Designing a minibinder against a Nitrospira TonB C-terminal domain

The surface covered by this 94-residue minibinder consists of two helical stretches and their neighboring loops on a TonB C-terminal domain-containing protein from Nitrospira. It mixes charged side chains with nonpolar ones. All structures and binding effects described here are computed, not observed.

Target sequence: MNHPAIARTIPSRPDYGWLKDLLKRRIMSLQAYPRLARMQGWEGIVVVRATIKNDGSLLDAVVTESSGYASLDEDALKLMQRACPIRLQHDLGQSHIEVLIPVHYRLE

Starting binder: MSEVERLREAADKILDKYAPFYSDEQKQVFKNKARSFLDAGNVKAAFAFIAAVVDDDEVLEAMRKFLKEKGLGELDVDDLVEYADENEEKFKLN

One target stretch presents Arg35, Leu36, Arg38, Met39 and Gln40, and the other Ala70, Asp73, Glu74 and Lys78. Mutated residues always belong to the binder, and the residues they contact belong to the target. Each design is made from the current lead, initially the starting binder, and compared with it.

We begin with D85F+K92L. Asp85 forms salt bridges with Arg35 and Arg38, and Lys92 hydrogen-bonds to the Met39 backbone. This design is predicted to bind far worse, with no reliable placement on the target. Phenylalanine cannot pair with the arginines' charges, a likely cost, though K92L may contribute.

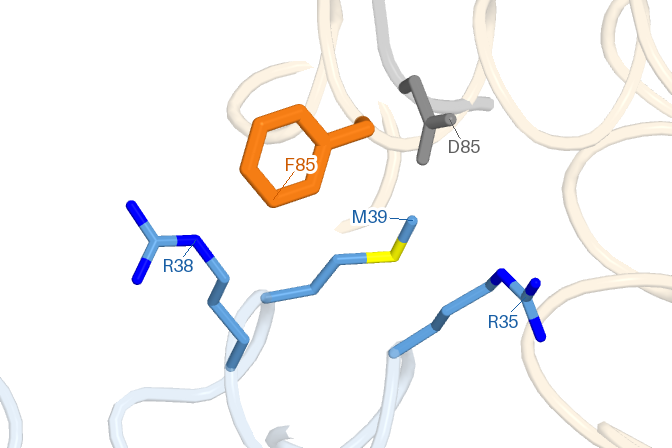
D85F beside target Arg35, Arg38 and Met39, with the old side chain gray, the new one orange and target residues blue. Here and below, any dashes link polar atoms that lie close in one sampled model; some don't hold up in repeat predictions, and the text doesn't count them.

Next comes F21V+Y22H+I50V. Loop residue Phe21 lies against Ala70 and Glu74, Tyr22 lies against Leu36 and Ala70, and Ile50 has no lasting target contact. The modelled interaction gets stronger, and this becomes the current lead. His22 meets Tyr69 and Ala70 and hydrogen-bonds to Asp73. Val21 only grazes the target, while the binder's Pro20 settles against Ala70, Ser71 and Glu74. Smaller side chains may let the loop seat differently, but no mutation can be credited alone.

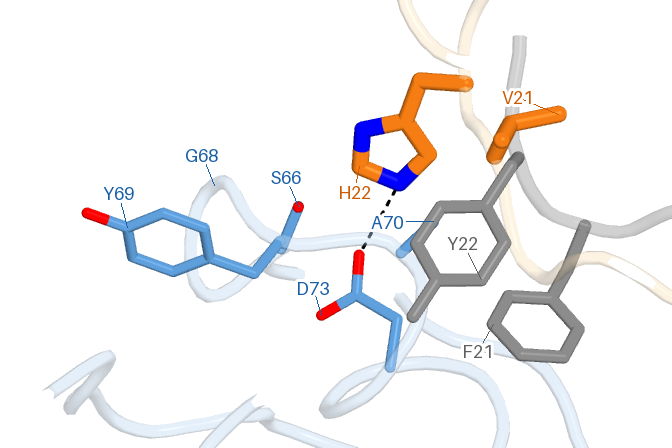
Y22H and F21V near target Tyr69, Ala70 and Asp73, with the old binder laid onto the new pose.

In F30L+V53L+D55L, Phe30 and Val53 start out against Leu36, while Asp55 grips Arg35 through a salt bridge and a hydrogen bond to its backbone. The calculation strongly disfavors the design and finds no dependable pose. Leucine can make neither of the aspartate's polar bonds, which may be the main loss.

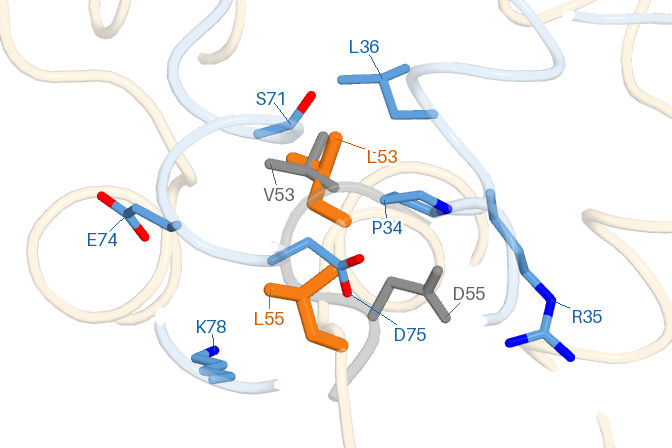
D55L and V53L near target Arg35 and Leu36, with the variant laid onto the earlier pose.

V59H+E88M changes Val59, which makes no regular target contact, and Glu88, which pairs with Arg38 and touches Met39. Predicted binding is about the same, so the current lead stays. Met88 rests against both target residues, and the binder's Asp55 gains contact with Pro34. The added packing may offset the lost salt bridge.

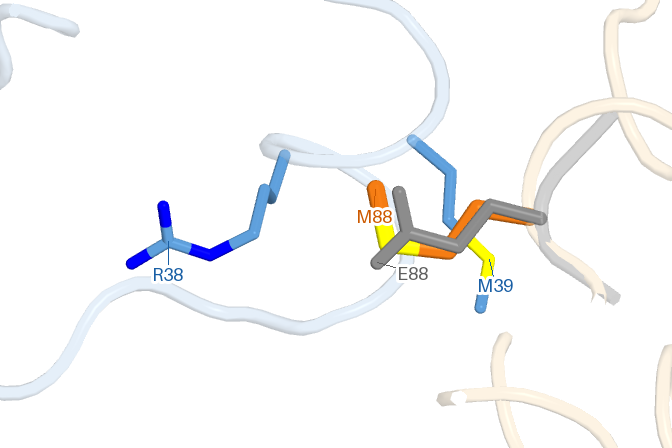
E88M beside target Arg38 and Met39.

F30H+V81Q alters two helix residues, Phe30 against Leu36 and Val81 against Arg35. The modelled interaction gets much weaker. Gln81 still reaches Arg35, but His30 hardly meets Leu36, and the binder's Asp85 loses its packing against Arg35. A smaller, more polar ring probably covers leucine poorly, though the glutamine may share the blame.

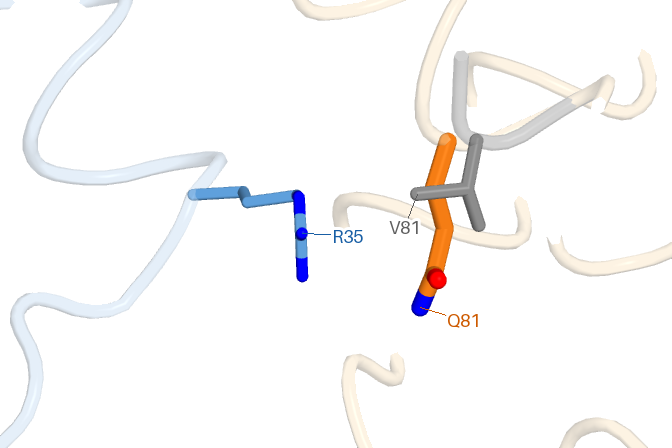
V81Q beside target Arg35.

V43A+D57P+V59H changes three helix positions, none in steady contact with the target. The design is predicted to bind better and becomes the current lead. His59 brushes Lys78, and the binder's Asp55 again reaches Pro34. That contact also appeared with V59H+E88M, without a gain, so the contacts explain little. Proline near the start of a helix might steady the binder's preceding loop.

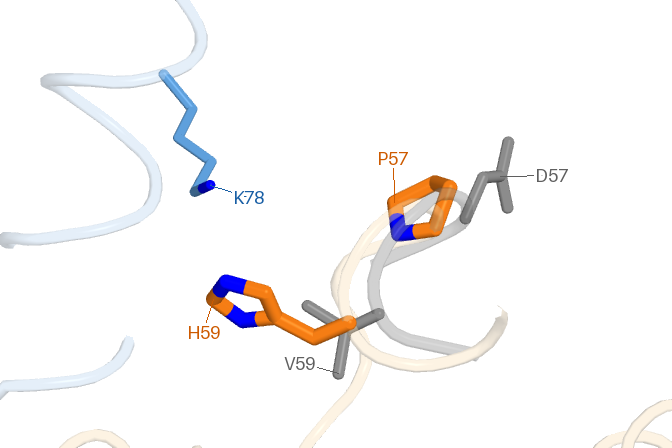
V59H and D57P, shown with target Lys78.

Now consider Q26Y+E88L+K92Y. Gln26 has no persistent target contact, Glu88 pairs with Arg38, and Lys92 touches Met39 and bonds to its backbone. The calculation heavily disfavors the result, leaving its placement uncertain. Since an earlier design tolerates methionine at 88, the lost charge alone is an unlikely explanation; leucine's branched shape or either tyrosine may matter.

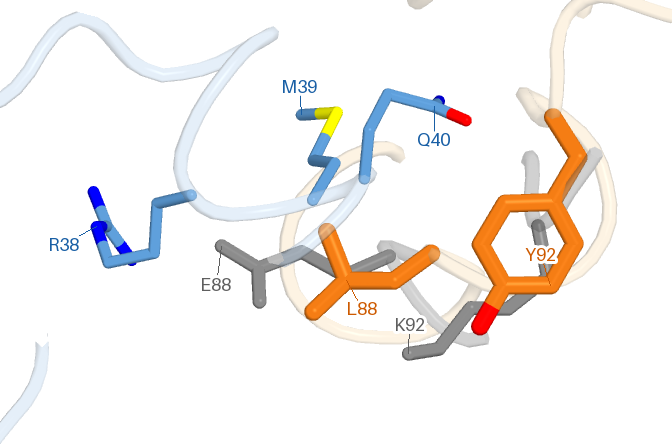
E88L and K92Y near target Arg38, Met39 and Gln40.

E88P+F91M+L93E reworks the binder's tail. Glu88 and Phe91 touch Met39, with Glu88 also bridging to Arg38. Phe91 and Leu93 make backbone hydrogen bonds to Gln40, and Leu93 lies against Gln40 and Trp42. Predicted binding is far worse, and no convincing complex emerges. Proline may distort the tail, while glutamate puts a charge where a nonpolar side chain sat.

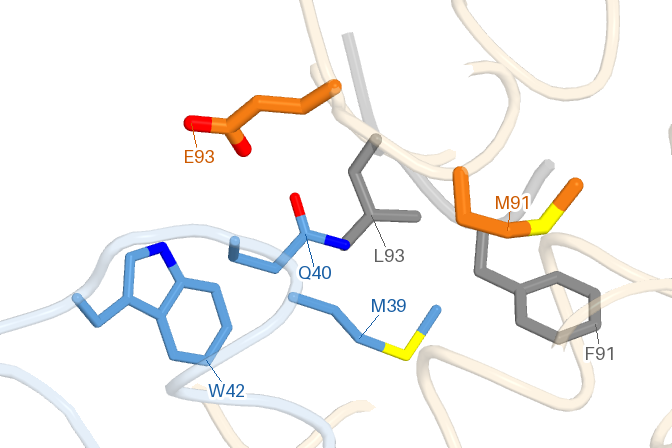
L93E and F91M near target Met39, Gln40 and Trp42.

V81A+L93R replaces Val81, now only grazing Arg35, and Leu93, the contact with Gln40 and Trp42. Again the design is predicted to bind much worse, without a trustworthy pose. Arginine may be a poor substitute for leucine's compact nonpolar surface, although the smaller alanine could also matter.

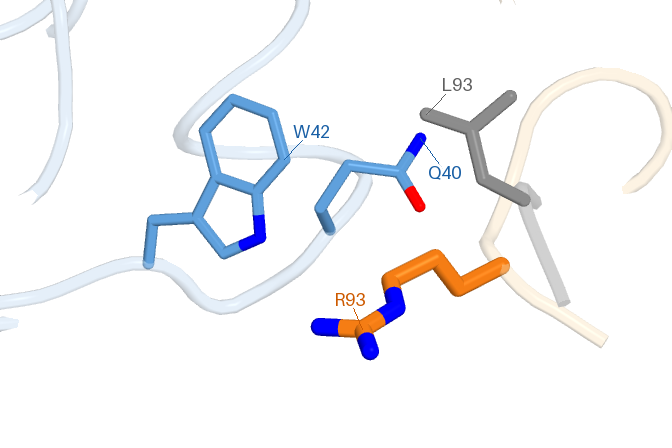
L93R near target Gln40 and Trp42, with the variant laid onto the earlier pose.

In F30Y+A52I+F91K, the original Phe30 touches Leu36, while Ala52 and Phe91 both touch Met39. The modelled interaction becomes far weaker, and the binder has no well-defined position. Isoleucine may crowd Met39, and lysine removes an aromatic partner for it.

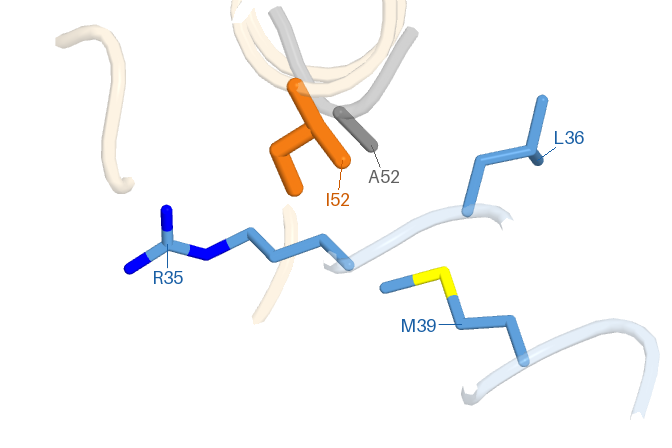
A52I near target Arg35, Leu36 and Met39, with the variant laid onto the earlier pose.

A52E+V53F+E88D changes Ala52 against Met39, Val53 against Leu36, and Glu88 against Arg38 and Met39. The calculation comes down strongly against it and yields no reliable complex. The enlarged neighbors on the binder's third helix may not fit, and the shorter aspartate may not reach Arg38.

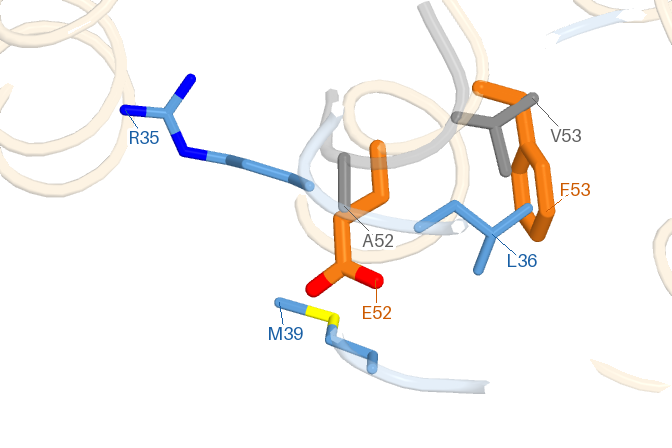
A52E and V53F near target Arg35, Leu36 and Met39, with the variant laid onto the earlier pose.

D55E+D85N+L93I makes chemically conservative changes to Asp55 at Pro34 and Arg35, Asp85 at Arg35 and Arg38, and Leu93 at Gln40 and Trp42. It is predicted to bind far worse, with its placement unresolved. Glutamate keeps the charge but lengthens the reach, and asparagine keeps the size but loses the charge, so the arginines may demand both properties.

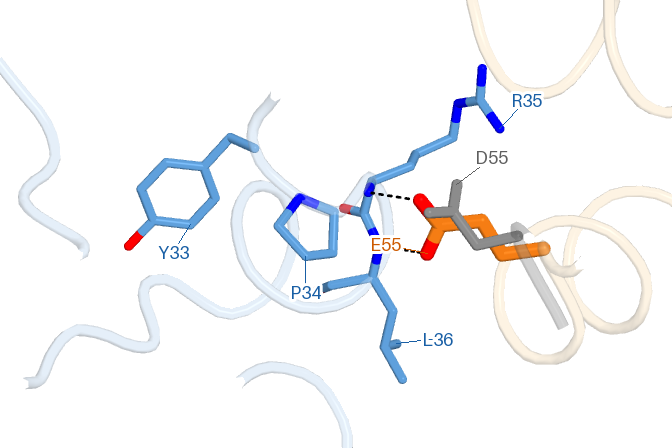
D55E near target Tyr33, Pro34, Arg35 and Leu36.

D55Y+F91E+L93I replaces Asp55, the partner of Arg35, together with Phe91 against Met39 and Leu93 against Gln40 and Trp42. The design is strongly disfavored by the calculation, which cannot place it with confidence. Losing both a salt bridge and the ring beside Met39 plausibly loosens separate parts of the interface.

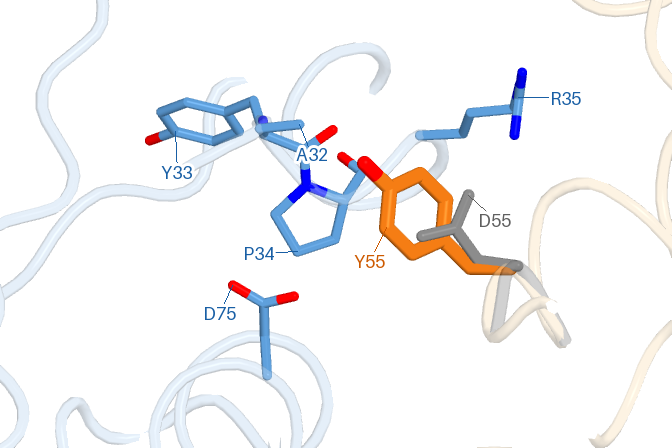
D55Y near target Pro34, Arg35 and Asp75, with the variant laid onto the earlier pose.

H22W+V53I+A84M enlarges three side chains. His22 touches Tyr69 and Ala70 and bonds to Asp73, Val53 touches Leu36, and Ala84 skims Met39. The modelled interaction gets much weaker, and no credible pose remains. Crowding is a reasonable guess, and tryptophan may not reproduce the histidine's hydrogen bond.

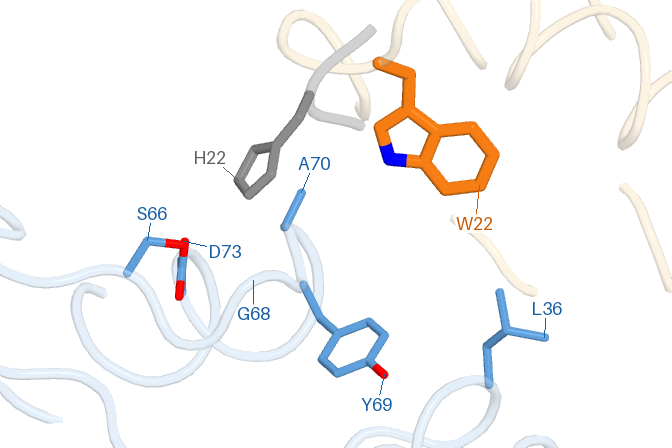
H22W near target Tyr69, Ala70 and Asp73, with the variant laid onto the earlier pose.

K27L+F30Y changes the binder's second helix, where Lys27 has no steady target contact and Phe30 lies against Leu36. The calculation favors this design, which becomes the current lead. Tyr30 keeps the Leu36 contact and Leu27 adds none, so the contacts do not account for the gain. Tyrosine is evidently acceptable in the model, which points to A52I or F91K as the trouble in the earlier design containing F30Y.

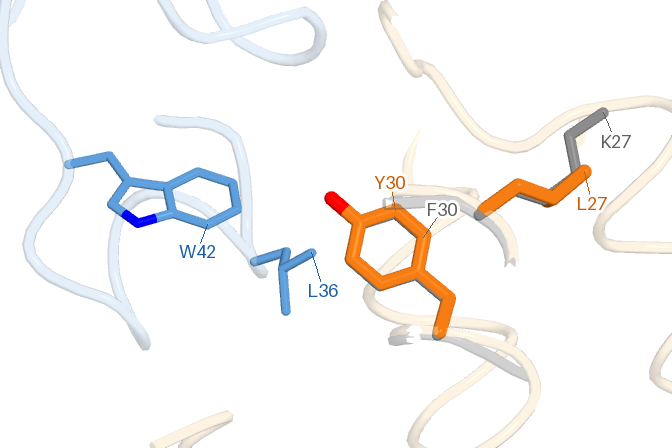
F30Y and K27L, shown with target Leu36 and Trp42.

Y30R+A52L+E88A replaces Tyr30 against Leu36, Ala52 against Met39, and Glu88 against Arg38 and Met39. Predicted binding falls steeply. Arg30 only brushes Leu36 and Trp42, Leu52 meets Arg35 and Met39, and Ala88 keeps Met39 alone. Elsewhere in the binder, Asp85 loses its Arg38 salt bridge and its packing against Arg35, and Phe91 stops resting on Met39. The larger leucine may push these partners apart, though its effect is not isolated.

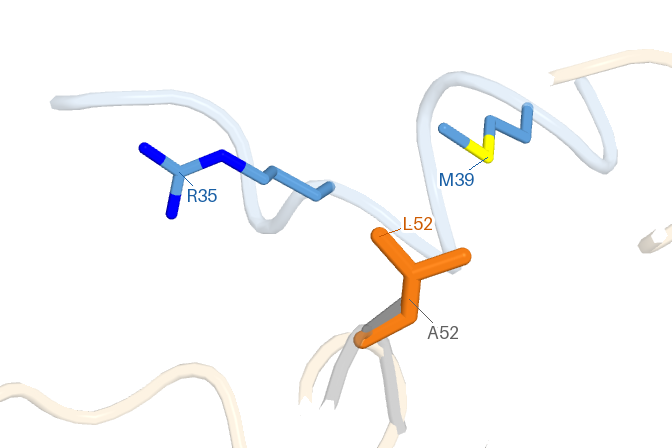
A52L beside target Arg35 and Met39.

E88Q+F91Y+L93Q returns to the tail, where Glu88 pairs with Arg38, Phe91 lies against Met39, and Leu93 meets Gln40 and Trp42. This design is predicted to bind worse. Tyr91 preserves the phenylalanine's contacts, but Gln93 loses Trp42 and the backbone bond to Gln40. Gln88 keeps only Met39, and the binder's Asp85 also loses its bridge to Arg38. Leaving that arginine unpaired and loosening the tail probably both cost something.

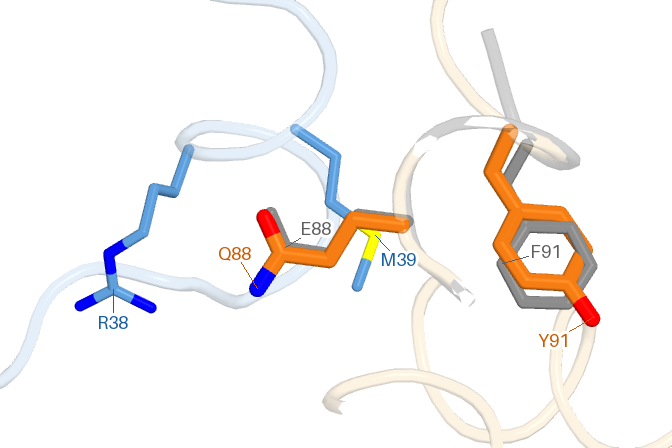
F91Y and E88Q beside target Arg38 and Met39.

V53Q+D56A+E88L changes Val53, now in light contact with Leu36, and two acids, Asp56 paired with Lys78 and Glu88 paired with Arg38. The modelled interaction is far weaker, with no dependable pose. Removing both salt bridges while placing a polar group near Leu36 is a plausible cause.

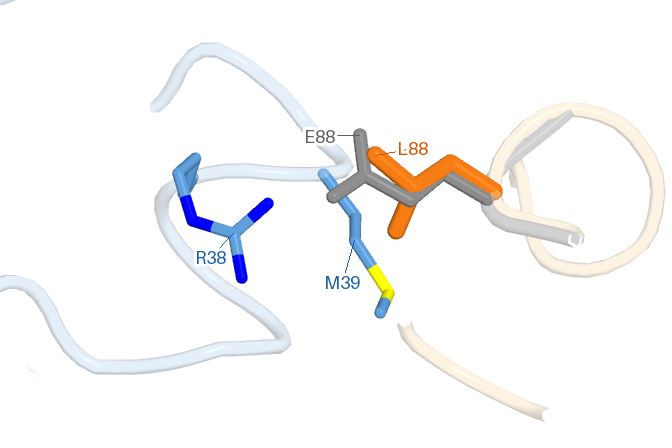
E88L near target Arg38 and Met39, with the variant laid onto the earlier pose.

The best design overall is therefore the one produced by K27L+F30Y, which also carries F21V+Y22H+I50V and V43A+D57P+V59H. It is predicted to bind far better than the starting binder, and its interface is modelled with confidence.

Final binder: MSEVERLREAADKILDKYAPVHSDEQLQVYKNKARSFLDAGNAKAAFAFVAAVVDDPEHLEAMRKFLKEKGLGELDVDDLVEYADENEEKFKLN

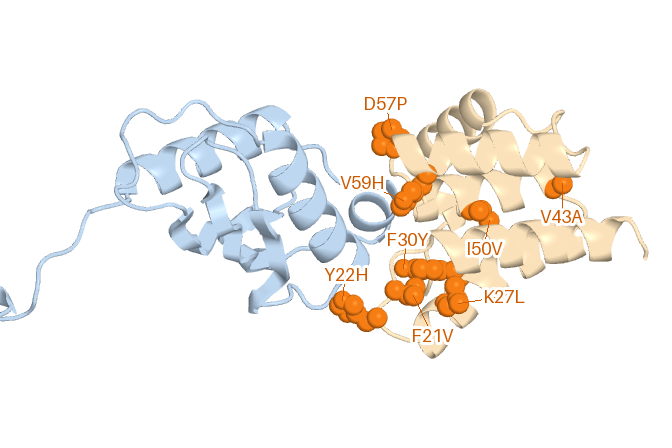
The whole final complex, with the target pale blue, the binder pale orange and side chains that differ from the start as orange spheres.

The predictions favor acidic side chains facing this target's positive charges: binder Asp55 at Arg35, Asp85 at Arg35 and Arg38, and Asp56 at Lys78. Binder Glu88 also pairs with Arg38, though a design with methionine there holds level. The target's nonpolar residues appear to want an aromatic ring at binder position 30 for Leu36, a small Ala52 and an aromatic residue at 91 for Met39, and Leu93 for Trp42, with the tail's backbone bonded to Gln40. Around target Ala70, the favored arrangement has binder Pro20 lying close and His22 bonded to Asp73.

The calculations argue against replacing those aspartates, enlarging binder positions 52 and 53, or putting charges at 30, 91 and 93. Because every design combines mutations, these preferences are inferences from patterns, and some of the predicted gain may come from binder positions that make no direct contact with the target.